# Substitutions in a minibinder against a bacterial redoxin domain-containing protein

The target was a bacterial redoxin domain-containing protein.

Target sequence: MTPQVQIWIHLDSEENTASLAVKLQELIQSVRKDGKKAYGFMIWTQGDGIKDKLTKLAEEKKIEDIAICYLPDKQKESYLKLYKVELSEKLRNIVFVYRNKRLETKFINLDAKDFKKVEDAFKAIIQ

Starting binder sequence: GEYDYITLNKKEKKELRKMLKDAKKMIKKQKKEFKKKKLKSLVEHLDYFEEGLKEVEKALAEGKSKINIGGAAATAIHAIIYPIPNK

Here is the predicted structure of the unmutated complex.
């Protein structure tokens, strides 16, 4: 069983996204300490211009056990259409929890204080 | 289901093959960089990416039009995502 969490960041606050990054990393680290495989990705919908901010975030929060990602300018629109991601002015983030490439659950506009919901869903997969 | 599978027409399958080619080049390049920086977890994330990429390649070679796009593997296949080094 290979669980994965993806957090797509669109118009979220820097504070909430930094907290989500730390919490996702802690979740992945806790599972990996038990010798189990798990993966975490955070994907910003902004293009190449966000790269320096993401580098700074990863350095400051010492993010090394999840992937911090962005969408290249050239392919952003094609990717969002093919993956069926709808971006709106109200969208802050989307959290996907996958089990063996099947979507188990999702959360829309998740506040980091509610991250336990993600932890519970993720740990239910790992039995 | 949503974000699990997508049905592709002939034109879309051709576009996907191009994206797979670009993704393989990106994976190879970034794995070298992450290995030099001793970012083992990120190398493992790219290995996971690559596993999913190979599954989609196999499905396309078998002539399938219904492709599993779930998880990070589908993300790599439908877009070039640039993971950022953490150190």

All structures and binding effects reported here were computed, not measured.

## 1. p.Ile80Tyr and p.Ile84Lys

With p.Ile80Tyr and p.Ile84Lys applied, binding was predicted to stay about the same. Binder Ile80 had rested on target Pro72, whereas the tyrosine only grazed target Ile68. At position 84, lysine exchanged packing against target Leu54 and Thr55 for contact with Glu59. The starting design remained the reference, meaning the best design so far and the parent of the next mutant.

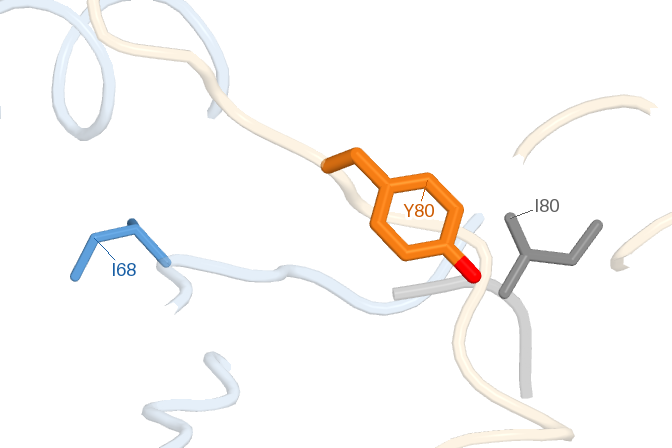
p.Ile80Tyr near target Ile68, with the old binder overlaid on the new pose (old side chain gray, new side chain orange, target residues blue). In every panel, a dashed line is a polar contact in that particular model; the text follows the consensus of the predictions, so the two can differ.

## 2. p.Ala73Asp and p.Tyr82Val

The p.Ala73Asp and p.Tyr82Val substitutions were evaluated together, and the binding prediction was favorable. In binder helix 3, Ala73 had lacked a stable partner, while aspartate hydrogen-bonded to target Gln6 and contacted Tyr98. Binder loop residue Tyr82 had packed only against target Tyr70. Valine also reached Leu54, Thr55 and Ile68, pairing its backbone with that of Ile68.

Valine favors an extended backbone, which may suit this target strand, although the pose shifted and neither substitution was tested alone. This mutant became the reference.

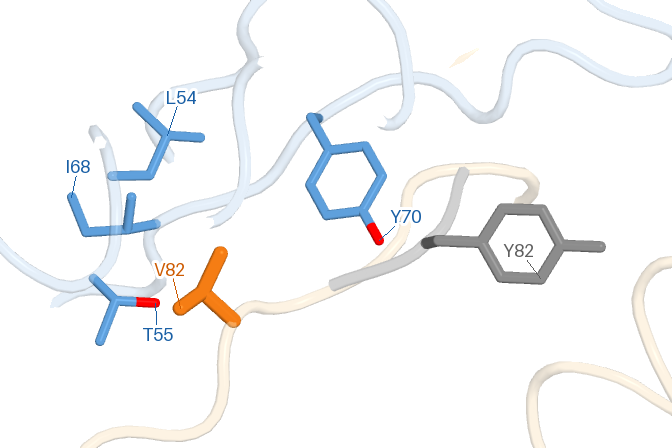
p.Tyr82Val among target Leu54, Thr55, Ile68 and Tyr70, with the old binder overlaid on the new pose.

## 3. p.Leu16Val and p.Val82Phe

The mutant carrying p.Leu16Val and p.Val82Phe was expected to lose affinity. In binder helix 1, Leu16 had lain against target Leu82 and Tyr83, but the shorter valine scarcely reached Leu82. Binder Phe82 kept the backbone pairing while trading target Thr55 for Lys51 in a shifted pose. Lost helix packing or added loop bulk could have been responsible, and neither substitution was kept.

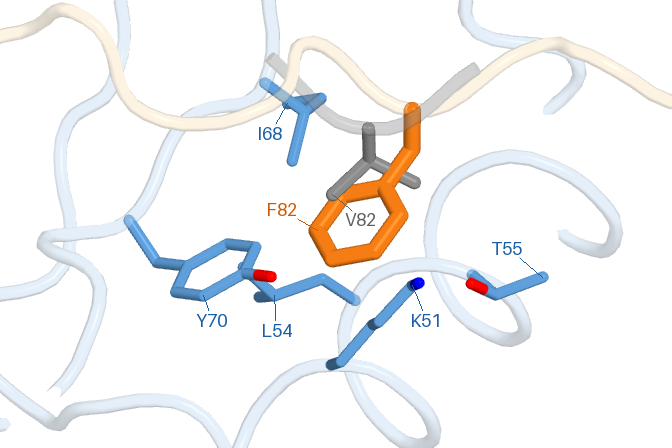
p.Val82Phe with target Lys51, Leu54, Thr55, Ile68 and Tyr70.

## 4. p.Glu2Met and p.Leu8Asp

Following p.Glu2Met and p.Leu8Asp, modelled binding was reduced. Methionine gave binder loop position 2 a new contact with target Val85, but aspartate at position 8 gave up the leucine's packing against target Leu82. The binder moved, and its Ile6 and Leu16 left target Tyr83. Poorer coverage of this hydrophobic patch probably outweighed the gain, and the reference stood.

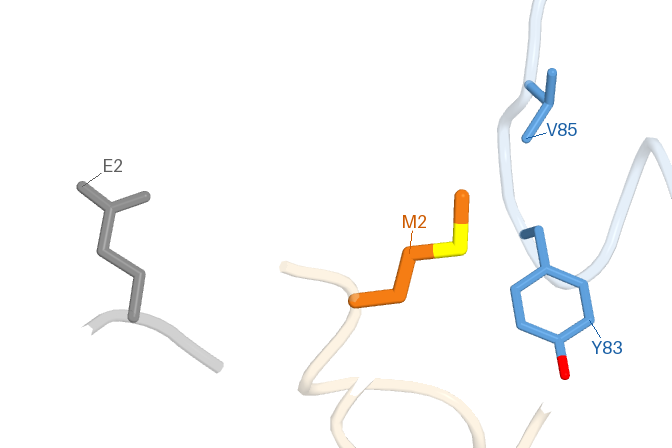
p.Glu2Met near target Tyr83 and Val85, with the old binder overlaid on the new pose.

## 5. p.Glu12Arg and p.Ala74Leu

The p.Glu12Arg and p.Ala74Leu mutant showed poorer predicted binding. Binder Glu12, in helix 1, had formed a salt bridge with target Lys84, whereas arginine placed a positive charge near target Lys81. In helix 3, binder Leu74 added target Leu82 to the alanine's contact with Tyr83, but binder Leu16 lost both. Repulsion and displaced packing were both plausible causes, and the pair was dropped.

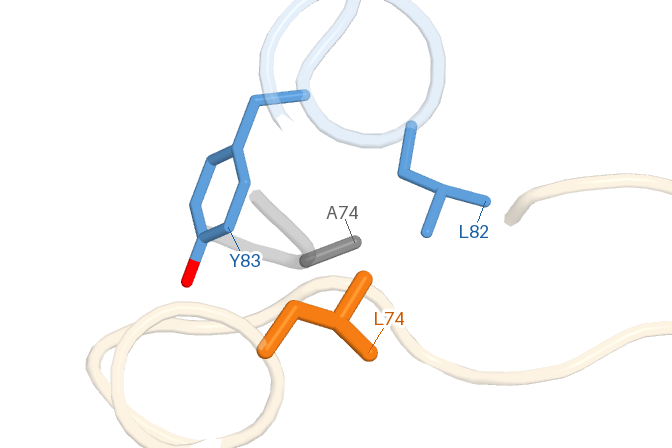
p.Ala74Leu beside target Leu82 and Tyr83.

## 6. p.Asp73Ala and p.Ile80Tyr

In computed binding, p.Asp73Ala with p.Ile80Tyr was a step backward from the reference. Restoring binder Ala73 removed the hydrogen bond to target Gln6 and the contact with Tyr98. Binder Tyr80 preserved the isoleucine's backbone bond to target Tyr70 and its packing against Tyr70 and Pro72. Position 73 was therefore the likelier cause, and neither substitution was retained.

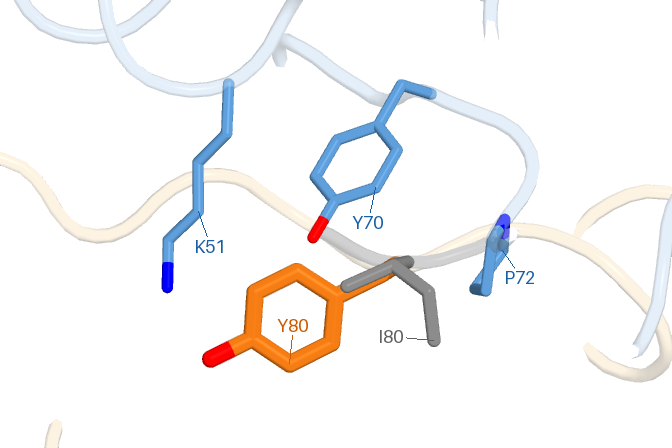
p.Ile80Tyr with target Lys51, Tyr70 and Pro72.

## 7. p.Ala79Val and p.Pro83Leu

When p.Ala79Val and p.Pro83Leu were applied, binding was predicted to weaken. In the binder's C-terminal loop, Val79 settled against target Ile43 and Cys69, which alanine had only brushed. Binder Leu83 skimmed target Thr55, where proline had made no lasting contact. These local gains did not explain the result, although removing proline may have loosened the loop. The reference was unchanged.

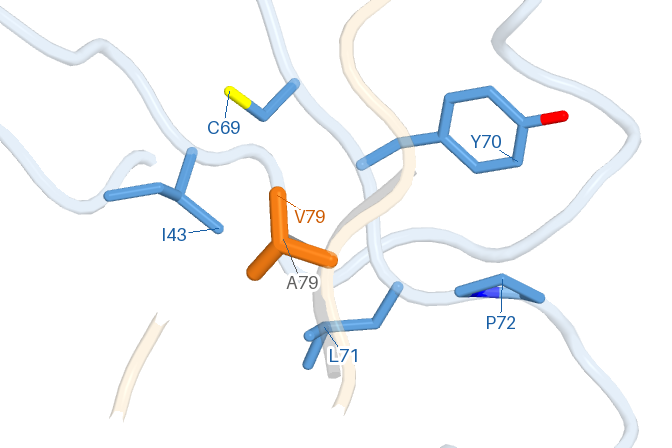
p.Ala79Val with target Ile43 and Cys69 through Pro72.

## 8. p.Gly71Leu and p.Asp73Trp

The p.Gly71Leu and p.Asp73Trp pair was assessed, and its computed effect on binding was about neutral. In binder helix 3, Leu71 firmed up the glycine's marginal contact with target Val85. Binder Trp73 lost the hydrogen bond to target Gln6 but lay against Tyr98 and Lys101. Added packing may have compensated for the polar bond, suggesting that aspartate was replaceable. The reference was retained.

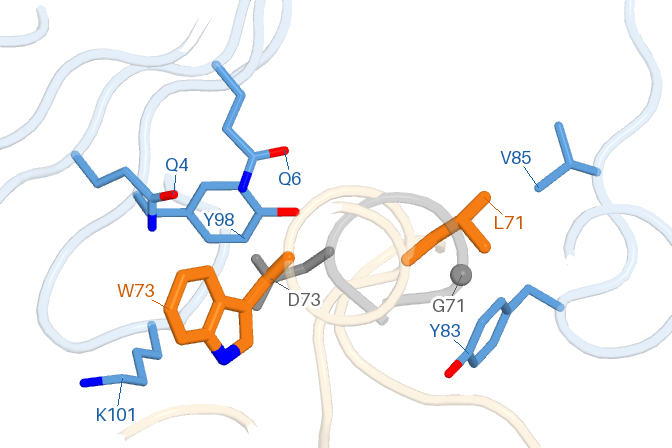
p.Asp73Trp and p.Gly71Leu with target Gln4, Gln6, Tyr83, Val85, Tyr98 and Lys101.

## 9. p.Gly1Tyr and p.Val82Glu

The p.Gly1Tyr and p.Val82Glu mutant was predicted to lose affinity. Neither residue at binder position 1 engaged the target consistently. Binder Glu82 lost the valine's packing and backbone pairing, only brushing target Lys51, Ile68 and Tyr70 as the pose shifted. A carboxylate was probably ill suited to this largely nonpolar site, and the mutant was set aside.

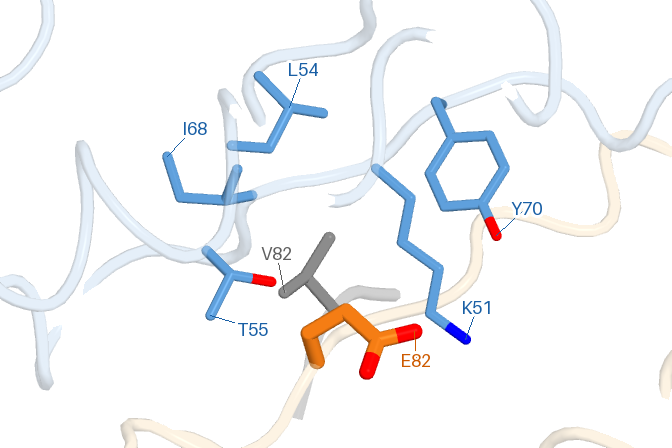
p.Val82Glu with target Lys51, Leu54, Thr55, Ile68 and Tyr70.

## 10. p.Glu62Lys and p.Ala72Leu

After p.Glu62Lys and p.Ala72Leu, computed binding declined. Position 62, in binder helix 2, had no stable target partner in either form. Binder Ala72 had fitted against target Trp8 and Phe96, and leucine held neither contact. The larger side chain may not have fitted beside these rings. Neither substitution was carried forward.

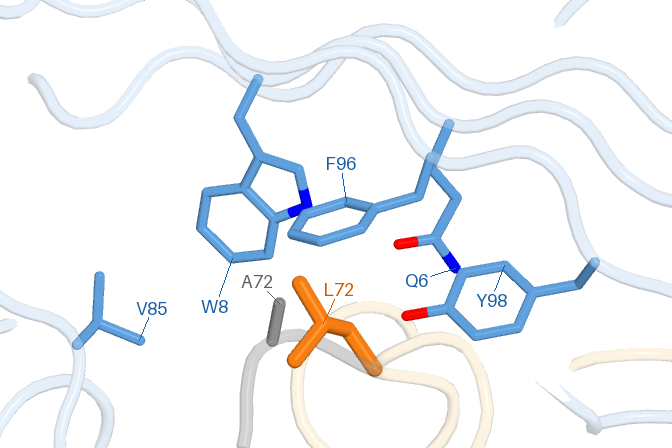
p.Ala72Leu near target Gln6, Trp8, Val85, Phe96 and Tyr98.

## 11. p.Ala72Phe and p.Ala79Phe

The mutant combining p.Ala72Phe and p.Ala79Phe showed poorer modelled binding. Like leucine, phenylalanine at binder position 72 lost target Trp8 and Phe96. Binder Phe79, despite its size, made only glancing contact with target Cys69, Tyr70 and Pro72. The pose shifted, consistent with limited room at one or both sites, and the reference kept both alanines.

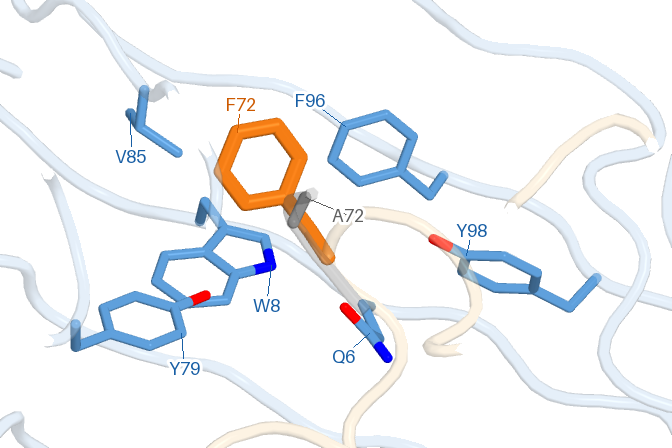
p.Ala72Phe near target Gln6, Trp8, Tyr79, Val85, Phe96 and Tyr98.

## 12. p.Tyr3Met and p.Thr75Leu

In predicted binding, p.Tyr3Met with p.Thr75Leu was neither a clear gain nor a clear loss. Binder position 3 swapped a faint contact with target Leu103 for one with Arg102. In helix 3, binder Leu75 kept the threonine's contacts with target Trp8, Tyr79 and Tyr83, though not Leu71. This aromatic cluster appeared to accept either side chain, and the reference stood.

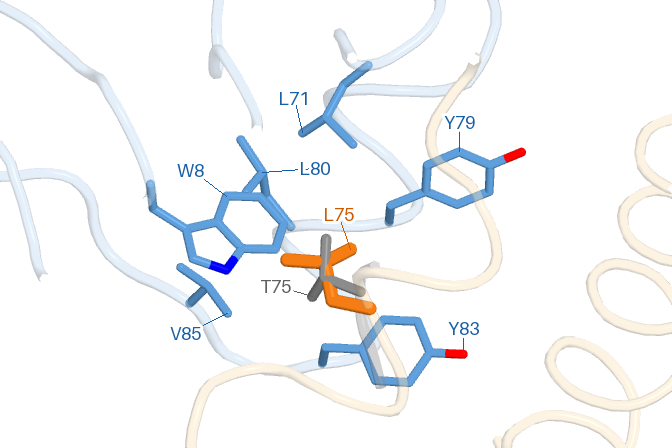
p.Thr75Leu among target Trp8, Leu71, Tyr79, Leu80, Tyr83 and Val85.

## 13. p.Phe49Met and p.Ile84Ala

With p.Phe49Met and p.Ile84Ala in place, binding was expected to strengthen. In binder helix 2, Met49 packed against target Phe41, as phenylalanine had. Binder Ala84 only grazed target Ile63 and Glu64, whereas isoleucine had rested on Ile63. Neither local change explained the gain. Elsewhere, binder Glu15 acquired a hydrogen bond to target Ser78 and binder Met19 reached target Gln75, so helix 1 may have seated better. This mutant became the reference.

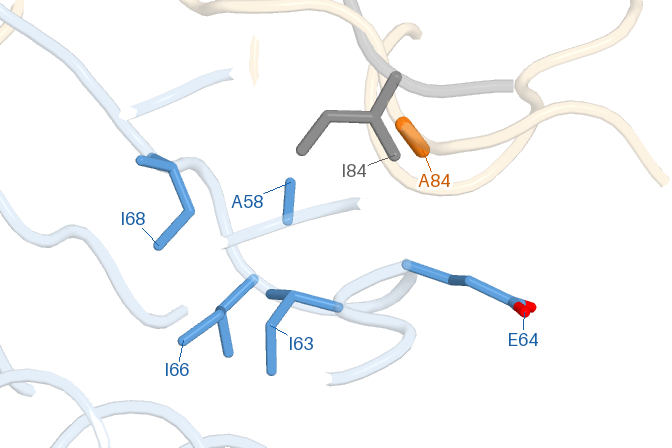
p.Ile84Ala near target Ala58, Ile63, Glu64, Ile66 and Ile68.

## 14. p.Asp4Gln and p.Ala84Arg

Evaluation of p.Asp4Gln with p.Ala84Arg gave a favorable binding prediction. Binder Gln4 stayed peripheral, adding a light touch on target Tyr98 to that on Leu103. Binder Arg84 packed against target Ala58, and the backbone of binder Gly1 gained a hydrogen bond to target Glu104. Both substitutions raised the binder's net charge, which may have suited target Glu59, Glu64 and Glu104, although the arginine formed no salt bridge. Both entered the reference.

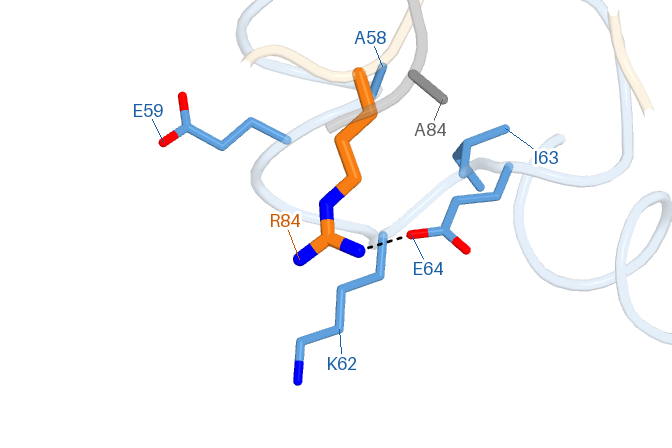
p.Ala84Arg with target Ala58, Glu59, Lys62, Ile63 and Glu64.

## 15. p.Met19Val and p.Arg84Glu

The p.Met19Val and p.Arg84Glu mutant was expected to have lower affinity. Binder Met19 had spanned target Gln75, Ser78 and Tyr79, whereas the shorter valine hardly reached that helix. Binder Glu84 lost the arginine's contact with target Ala58, possibly through repulsion by nearby glutamates. The two effects could not be separated, and neither substitution was kept.

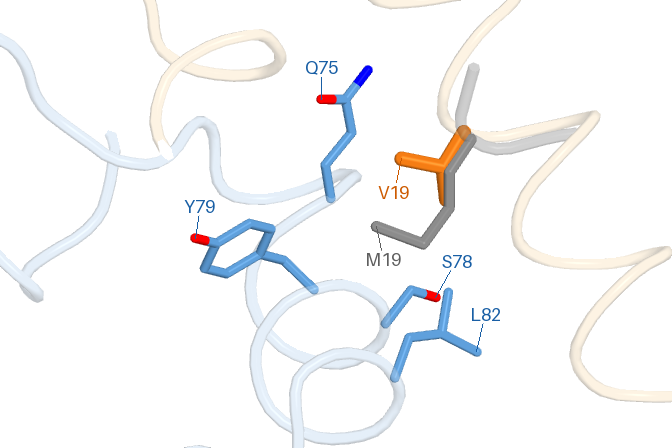
p.Met19Val beside target Gln75, Ser78, Tyr79 and Leu82.

## 16. p.Gly1Asn and p.Ala79Ile

Following p.Gly1Asn and p.Ala79Ile, predicted binding was reduced. Binder Asn1 hydrogen-bonded to target Glu104, as the glycine backbone had. In this reference, binder Ala79 sat against target Ile43 and Cys69, but isoleucine only skimmed Ile68 and Cys69. Binder Met19 also lost target Gln75. The result again suggested limited room at position 79, and the reference was retained.

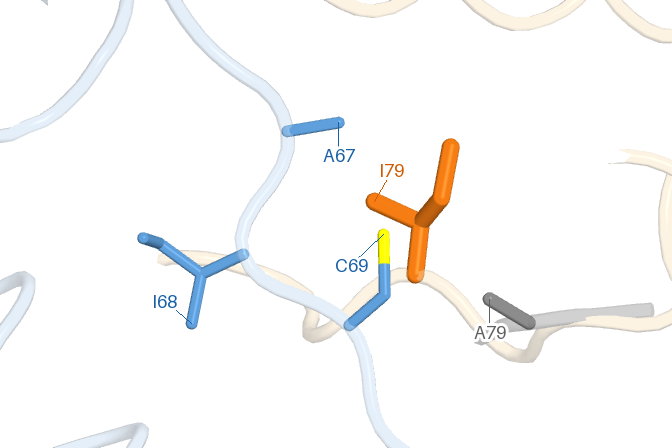
p.Ala79Ile near target Ala67, Ile68 and Cys69, with the old binder overlaid on the new pose.

## Final design and target preferences

Mutant 14 was the best design overall, with far better predicted binding than the start and a confidently modelled interface. It differed from the start by p.Asp4Gln, p.Phe49Met, p.Ala73Asp, p.Tyr82Val and p.Ile84Arg.

Final binder sequence: GEYQYITLNKKEKKELRKMLKDAKKMIKKQKKEFKKKKLKSLVEHLDYMEEGLKEVEKALAEGKSKINIGGADATAIHAIIVPRPNK

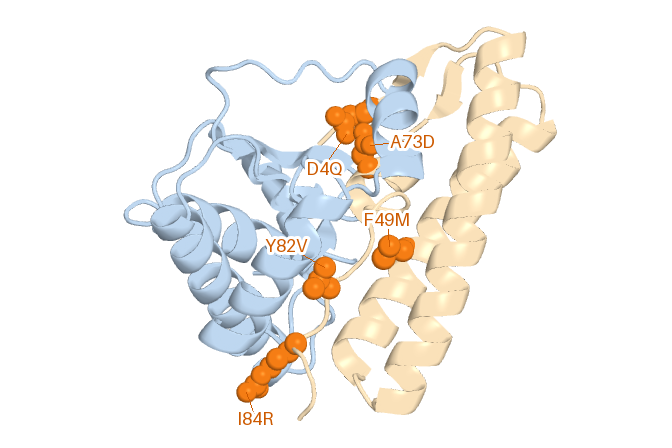
The final complex, with the target pale blue, the binder pale orange and side chains that differ from the start as orange spheres.

The predictions favored a binder loop whose backbone paired with target Tyr70 and Ile68 through positions 80 and 82. This loop did best with a small alanine at 79, a compact nonpolar valine at 82 and arginine at 84. Hydrophobic binder residues Ile6, Leu8, Leu16 and Met19 covered target Tyr79, Leu82 and Tyr83, while binder His45, Tyr48 and Met49 gathered around target Phe41.

Polar contacts completed the favored interface. Binder Glu12, Glu15 and Asp22 formed salt bridges with target Lys84, Lys81 and Lys74, respectively, and binder Glu51 and Glu55 with target Lys101. Binder position 73 appeared to need a side chain able to reach the target, and in the final model its aspartate hydrogen-bonded to target Tyr79.

The predictions disfavored mutants with larger residues at binder positions 72 or 79, an aromatic or acidic residue at 82, reduced hydrophobic reach at 8, 16 or 19, positive charge at 12, or negative charge at 84. Because every mutant carried two substitutions, these single-position preferences remained inferences.